# Shaping a minibinder against the selenocysteine-specific elongation factor

A tryptophan sits on a loop of our target, an aromatic ring in a site otherwise rich in charged side chains. The target is the selenocysteine-specific elongation factor from Gammaproteobacteria, possibly a single domain of it, and its partner is a 75-residue minibinder.

Target sequence: MWDKVDALLGDEPWWVRDLAKETGEEEQAMRQLLRSAAQQGLVTAILKDRYYRNDRLQTFADLIRELDQTHGATNAADFRDRLGVGRKLAIQILEYFDKTGFTRRRGNDHLLRDKALFTPSR

Starting binder: QEYYGEFEGQLLTREQYEAVQRLERSFFLDLKDIEHMLRGKGDPEKMQREKEQAYQKMIADMRAELEESERRANQ

Computed backbone of the complex, before any changes:
Amino acid sequence: MWDKVDALLGDEPWWVRDLAKETGEEEQAMRQLLRSAAQQGLVTAILKDRYYRNDRLQTFADLIRELDQTHGATNAADFRDRLGVGRKLAIQILEYFDKTGFTRRRGNDHLLRDKALFTPSR
Amino acid sequence: QEYYGEFEGQLLTREQYEAVQRLERSFFLDLKDIEHMLRGKGDPEKMQREKEQAYQKMIADMRAELEESERRANQ
Repeated sequence: MWDKVDALLGDEPWWVRDLAKETGEEEQAMRQLLRSAAQQGLVTAILKDRYYRNDRLQTFADLIRELDQTHGATNAADFRDRLGVGRKLAIQILEYFDKTGFTRRRGNDHLLRDKALFTPSR
Repeated sequence: QEYYGEFEGQLLTREQYEAVQRLERSFFLDLKDIEHMLRGKGDPEKMQREKEQAYQKMIADMRAELEESERRANQ
């Protein structure tokens, strides 16, 4: 089952229910599979039932560092524009990073906090 | 000055037009997300409110972009 899900994930976020539908699997079985993959460090839920690949999530952390270096913070509008995504998804990603402690929210800005989190591999 | 389109009666430069297009694309992606989040929830009024809010935010962002662009041009 993982091999089919792995092929589908790509660089886009996926809802558990959409992965289950596309693979023909039961939703609860898919949810358990993705929790197991997350424990193995392959994927991350940015909110309940919405997953990114961890290597894609790393690119968001790298962008947050870049924007923090160039502007002193990550603004949600700038983040959205750089990613080419909708505003709702951009905020979901940034709030995930707030929850981890990588960033801290200050109004409309997200400030880099625990810089050691999400350190890129070489 | 070359002009590439208009927004609220204001002719747009190339930079302004590209910003408006980016915001419009972002809005359409938000509509898709709203539909995914609220599909099958049986609350069409909430869906419509969310879409209207996304539209108004897009318009506000477009206005802000044009104001900032004009501020830069006047420096």

Every structure here, and every rise, fall or standstill in binding, is computed rather than measured. Each round makes one mutation in the current lead, the best binder so far.

## The target's Gly86 to Lys88 stretch and Arg80

What's the likely effect of Asp30Tyr? Prediction: likely a loss in binding.

Asp30, on the binder's first helix, rests against target Gly86, Arg87 and Lys88 and hydrogen-bonds to the backbone of the latter two. With tyrosine, no reliable bound arrangement emerges. A compact carboxylate suits backbone NH groups, and a bulky ring probably cannot stand in for it.

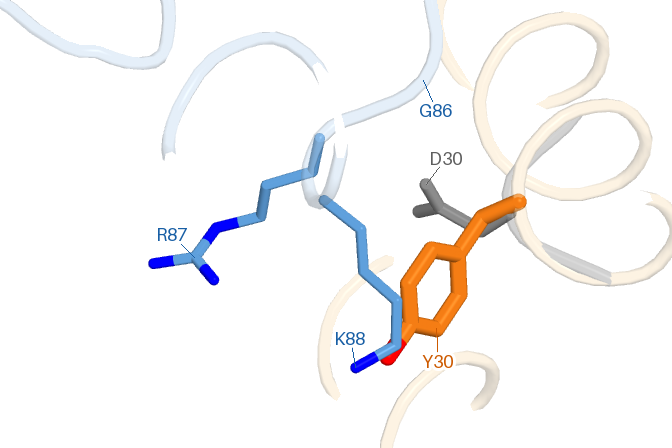
Asp30Tyr overlaid on the earlier pose, with the old side chain gray, the new one orange, and target Gly86, Arg87 and Lys88 blue. Dashes in these pictures mark polar contacts in a single prediction; the text goes by what most predictions agree on, which may be fewer bonds.

Suppose Glu50Met were introduced into the binder. What would happen to its binding? Prediction: it would probably weaken.

Glu50, on the second helix, forms a salt bridge with target Lys88. Methionine offers similar reach without the charge, and the variant's placement becomes uncertain.

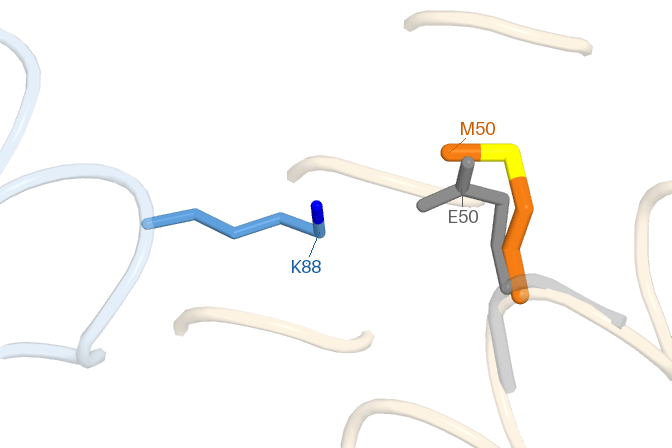
Glu50Met overlaid on the earlier pose beside target Lys88.

Which verdict describes the binding consequence of Ser26Trp? Prediction: decline.

From the first helix, Ser26 hydrogen-bonds to the target backbone at Val85 and Arg87. The tryptophan variant finds no convincing fit, plausibly because so close an approach leaves little room for rings.

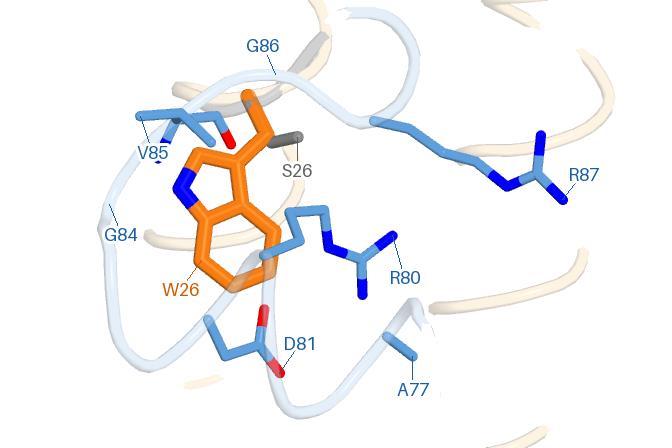
Ser26Trp overlaid on the earlier pose near target Arg80, Val85 and Arg87.

Judge the Asp61Tyr variant: does binding drop? Prediction: yes, it drops.

Asp61, on the second helix, pairs with target Arg80. Tyrosine removes a negative charge facing a basic patch, which may be why the complex cannot be modelled reliably.

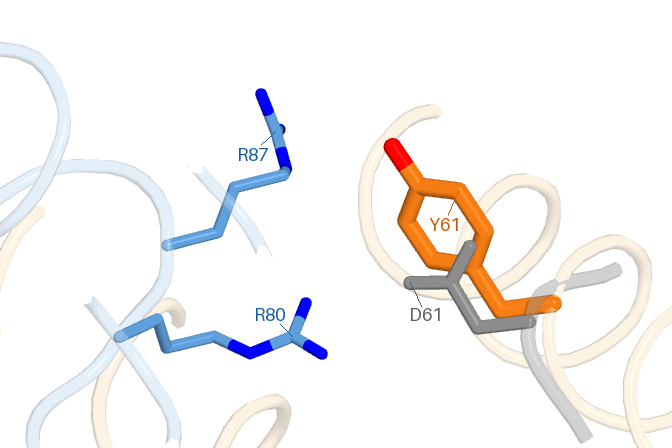
Asp61Tyr with target Arg80 and Arg87.

What's the effect of Asp30Trp on binding? Prediction: negative.

Like tyrosine, tryptophan gives up the carboxylate that meets the backbone of target Arg87 and Lys88, and the binder's position is left unresolved. The starting design remains the current lead.

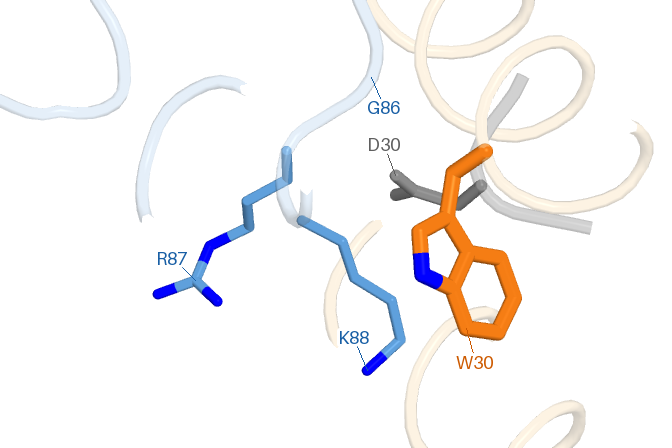
Asp30Trp overlaid on the earlier pose at target Gly86, Arg87 and Lys88.

## The first helix, from target Arg50 to Arg80

What's the likely effect of Asp33Glu? Prediction: likely a gain in binding.

Glutamate keeps this first-helix position's salt bridge to target Arg50 and also leans against target Lys88. One extra methylene apparently adds packing without sacrificing charge. The mutation is carried forward.

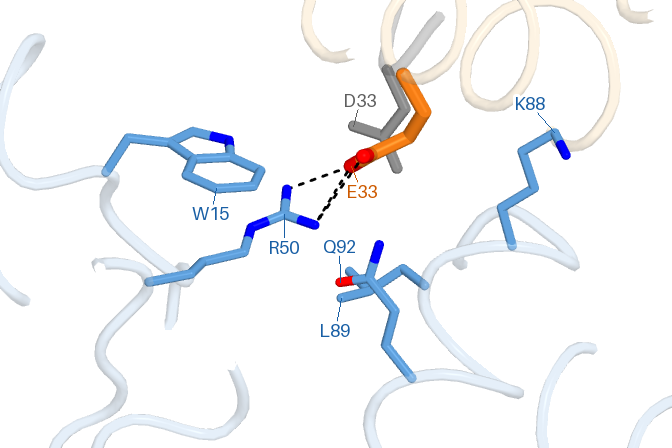
Asp33Glu with target Trp15, Arg50 and Lys88.

Suppose Glu33Tyr were introduced. What would happen to binding? Prediction: it would probably weaken sharply.

Where glutamate engages target Arg50 and Lys88, tyrosine yields no dependable complex. Extra size, it seems, is no substitute for an acid between two basic residues.

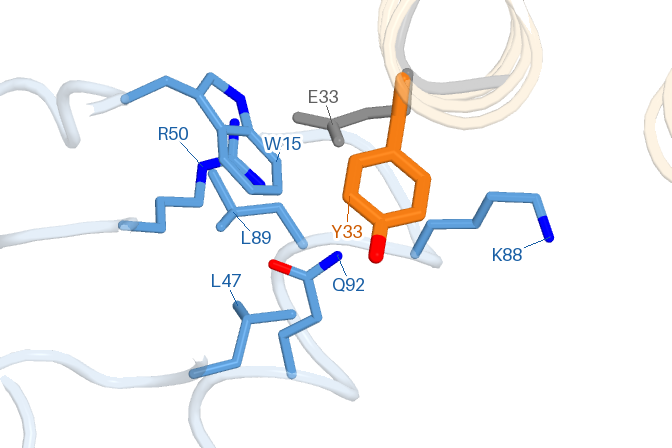
Glu33Tyr overlaid on the earlier pose near target Trp15, Arg50 and Lys88.

How would you sum up the binding consequence of Ser26His? Prediction: decline, and a steep one.

Serine's hydrogen bonds to the backbone of target Val85 and Arg87 give way to an uncertain fit. Histidine can hydrogen-bond too, so, as with tryptophan, bulk is the likelier problem.

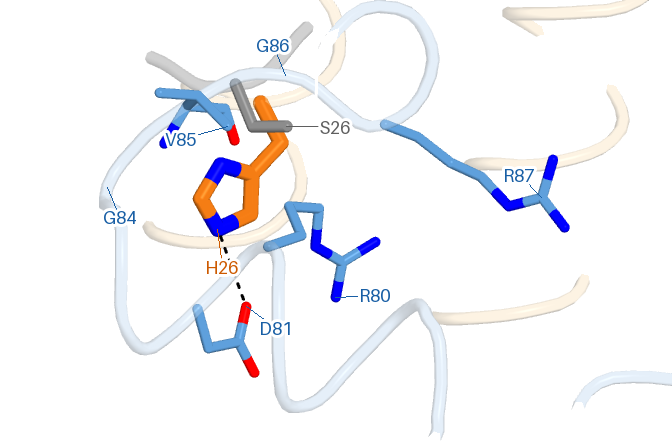
Ser26His with target Arg80, Val85 and Arg87.

Judge the Leu23Asn variant: does binding drop? Prediction: no, it climbs.

Leucine, on the first helix, only grazes target Arg80, whereas asparagine hydrogen-bonds to it, an amide being a natural partner for a guanidinium group. Elsewhere, binder Arg22 gains a salt bridge to target Asp81, binder Ser26 settles against Arg80, and binder His36 hydrogen-bonds to target Asp18. The benefit may be spread among these contacts. Asn23 joins the current lead.

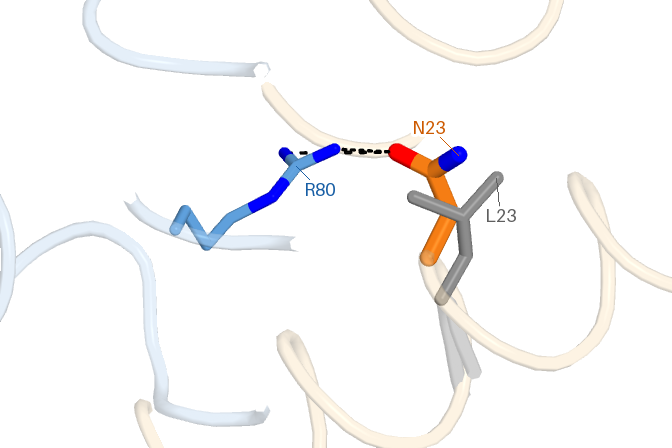
Leu23Asn with target Arg80.

## The second helix

What's the effect of Glu50Arg on binding? Prediction: negative, strongly so.

The partner of target Lys88 turns from acid to base, and no trustworthy arrangement results. Taken with methionine, this suggests that the negative charge is what matters here.

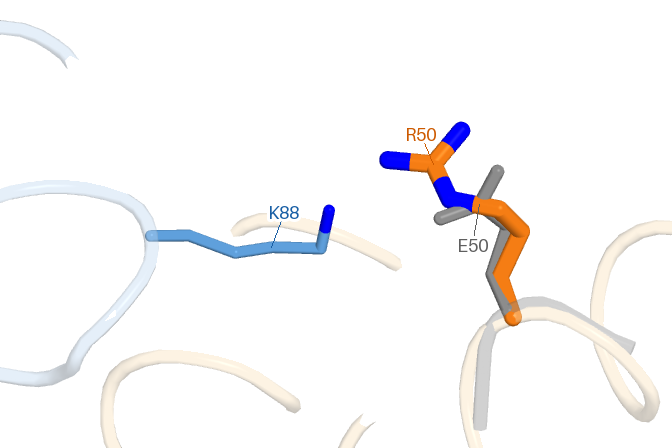
Glu50Arg overlaid on the earlier pose beside target Lys88.

What's the likely effect of Lys57Tyr? Prediction: likely a gain in binding.

Both side chains lie against target Arg87, but a neutral aromatic ring is probably a better neighbour for arginine than another positive charge. Although binder Ser26 loses its hydrogen bond to the backbone of target Val85, Tyr57 is kept.

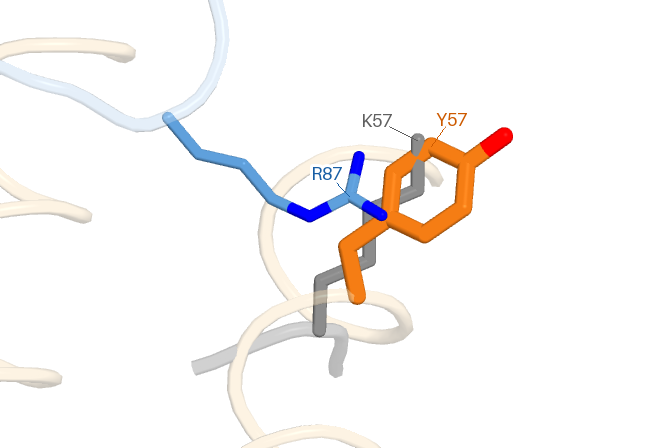
Lys57Tyr with target Arg87.

## The first helix and the target's loops

Suppose Met37Leu were introduced. What would happen to binding? Prediction: probably little change at all.

Late in the first helix, leucine covers target Trp15 as methionine does, one hydrophobic side chain replacing another. Binder Ser26 regains its bond to target Val85, to no evident advantage. The current lead keeps methionine.

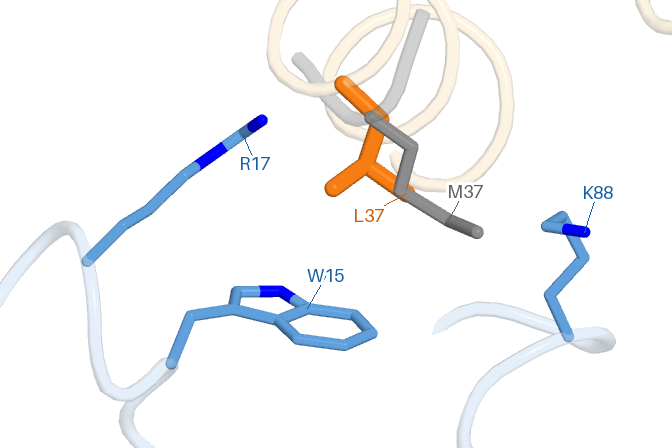
Met37Leu with target Trp15, Arg17 and Lys88.

Which word describes the binding consequence of Asp30Leu? Prediction: decline, by a wide margin.

Leucine branches much as aspartate does, but its side chain cannot hydrogen-bond to the backbone of target Arg87 and Lys88. The variant has no well-defined docking, which suggests that shape alone is insufficient.

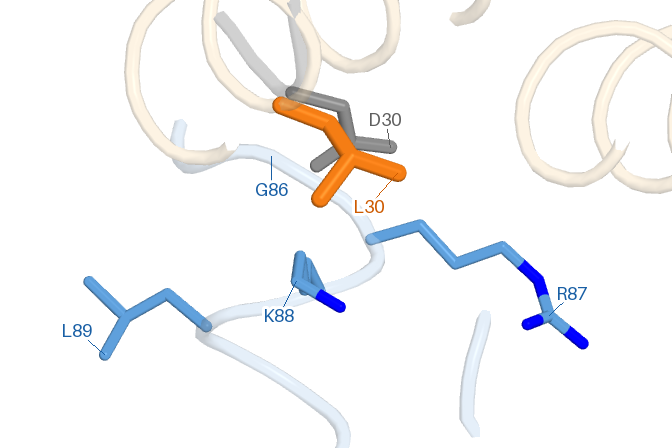
Asp30Leu overlaid on the earlier pose at target Gly86, Arg87 and Lys88.

Judge the Val20Tyr variant: does binding drop? Prediction: no, it holds about steady.

Neither side chain makes lasting contact with the target from this first-helix position. Binder Glu65 loses both a salt bridge to target Arg80 and a like-charge approach to target Asp81, changes that may cancel. The mutation is not kept.

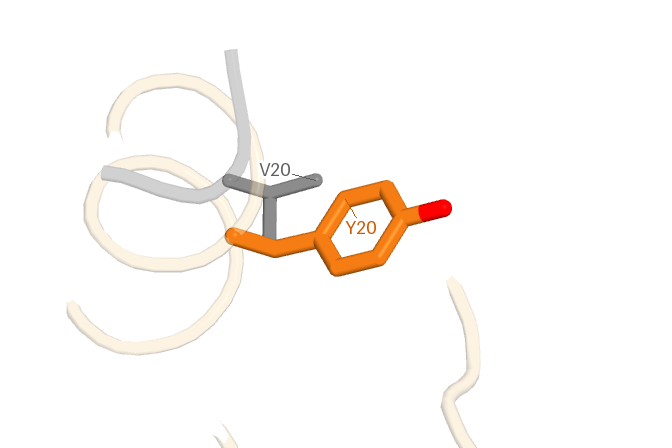
Val20Tyr, with no target residue near enough to draw.

What's the effect of Asp30Thr on binding? Prediction: negative, and heavily so.

Threonine still hydrogen-bonds to the backbone of target Arg87 and Lys88, but loses aspartate's packing against them and Gly86. Binder Ile34 also parts from Lys88. Added contacts from binder Ser26 to target Val85 and binder Asp61 to target Arg87 do not compensate. All four replacements point to a need for aspartate's charge and fit together, and Asp30 stays.

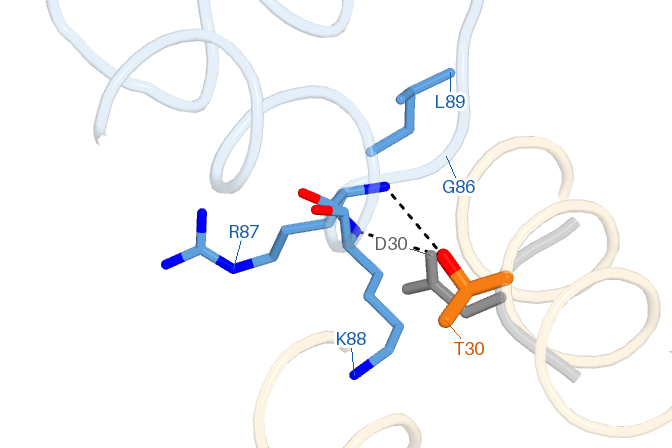
Asp30Thr with target Gly86, Arg87 and Lys88.

What's the likely effect of Leu29Lys? Prediction: likely no real change.

Lysine's long hydrocarbon stem preserves this first-helix contact with target Val85 and Gly86, and the residue adds a hydrogen bond to the backbone of target Gly84. That bond may merely replace one with water. Leu29 remains.

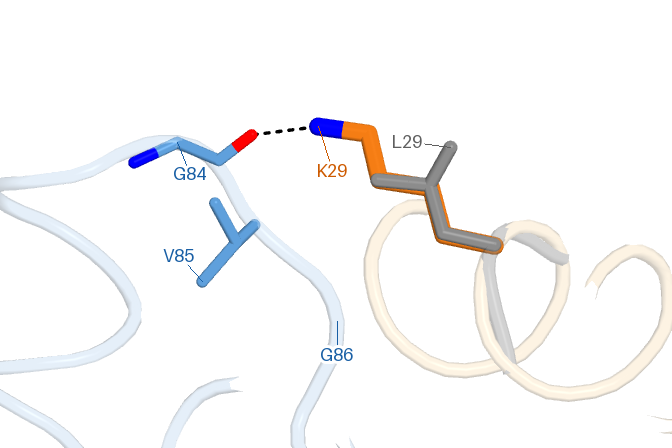
Leu29Lys with target Gly84, Val85 and Gly86.

Suppose Met37Phe were introduced. What would happen to binding? Prediction: probably very little.

Phenylalanine takes methionine's place against target Trp15, and binder Ser26 again recovers its bond to target Val85. An aromatic ring appears to offer no more than leucine does, so the current lead stands.

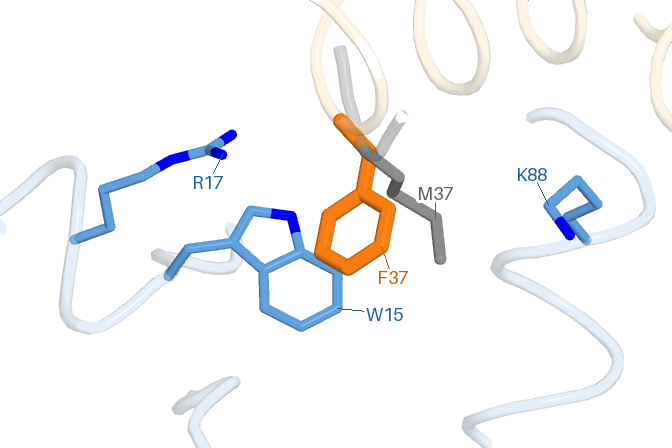
Met37Phe with target Trp15, Arg17 and Lys88.

Which verdict describes the binding consequence of Met37Glu? Prediction: improvement.

Glutamate still touches target Trp15, adds a salt bridge to target Lys88, and gains a backbone hydrogen bond with target Arg17. Binder Asp61 loses its bridge to target Arg80, while binder Glu65 no longer sits near the like charge of target Asp81. Since the hydrophobic swaps change little, the added charge is the probable source of the gain. Glu37 is kept.

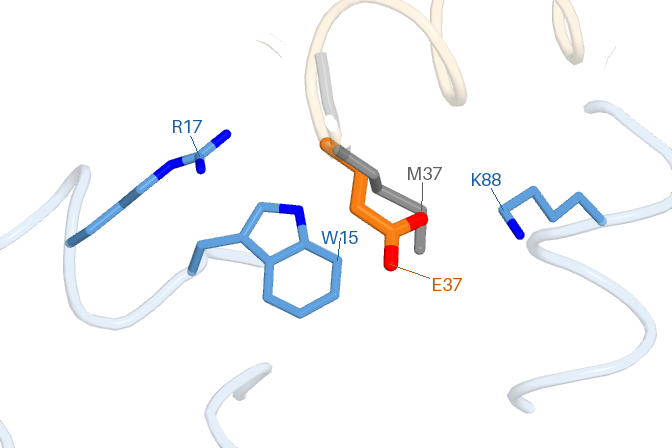
Met37Glu with target Trp15, Arg17 and Lys88.

## The whole interface

The best design overall is Leu23Asn/Asp33Glu/Met37Glu/Lys57Tyr. Its interface is modelled with confidence, and it is predicted to bind far better than the starting binder.

Final binder: QEYYGEFEGQLLTREQYEAVQRNERSFFLDLKEIEHELRGKGDPEKMQREKEQAYQYMIADMRAELEESERRANQ

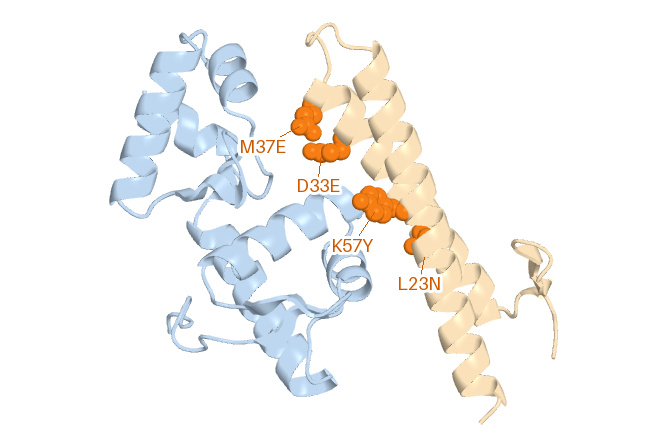
The final complex, with the target pale blue, the binder pale orange and the side chains that differ from the start as orange spheres.

So what does this target want? The predictions favor acids around its Lys88: binder Asp30 against the backbone, Glu37 and Glu50 as salt-bridge partners, and Glu33 alongside, reaching target Arg50. They also favor a small serine at binder position 26, a hydrogen-bonding amide at 23 for target Arg80, and an aromatic ring at 57 against target Arg87, which also pairs with binder Asp61 in the final design.

Binder positions 20 and 29 tolerate the substitutions tried, and different hydrophobic residues at 37 bring no predicted gain. The changes to avoid, on these predictions, are rings at 26, replacements for aspartate at 30, and loss of the negative charge at 33, 50 or 61.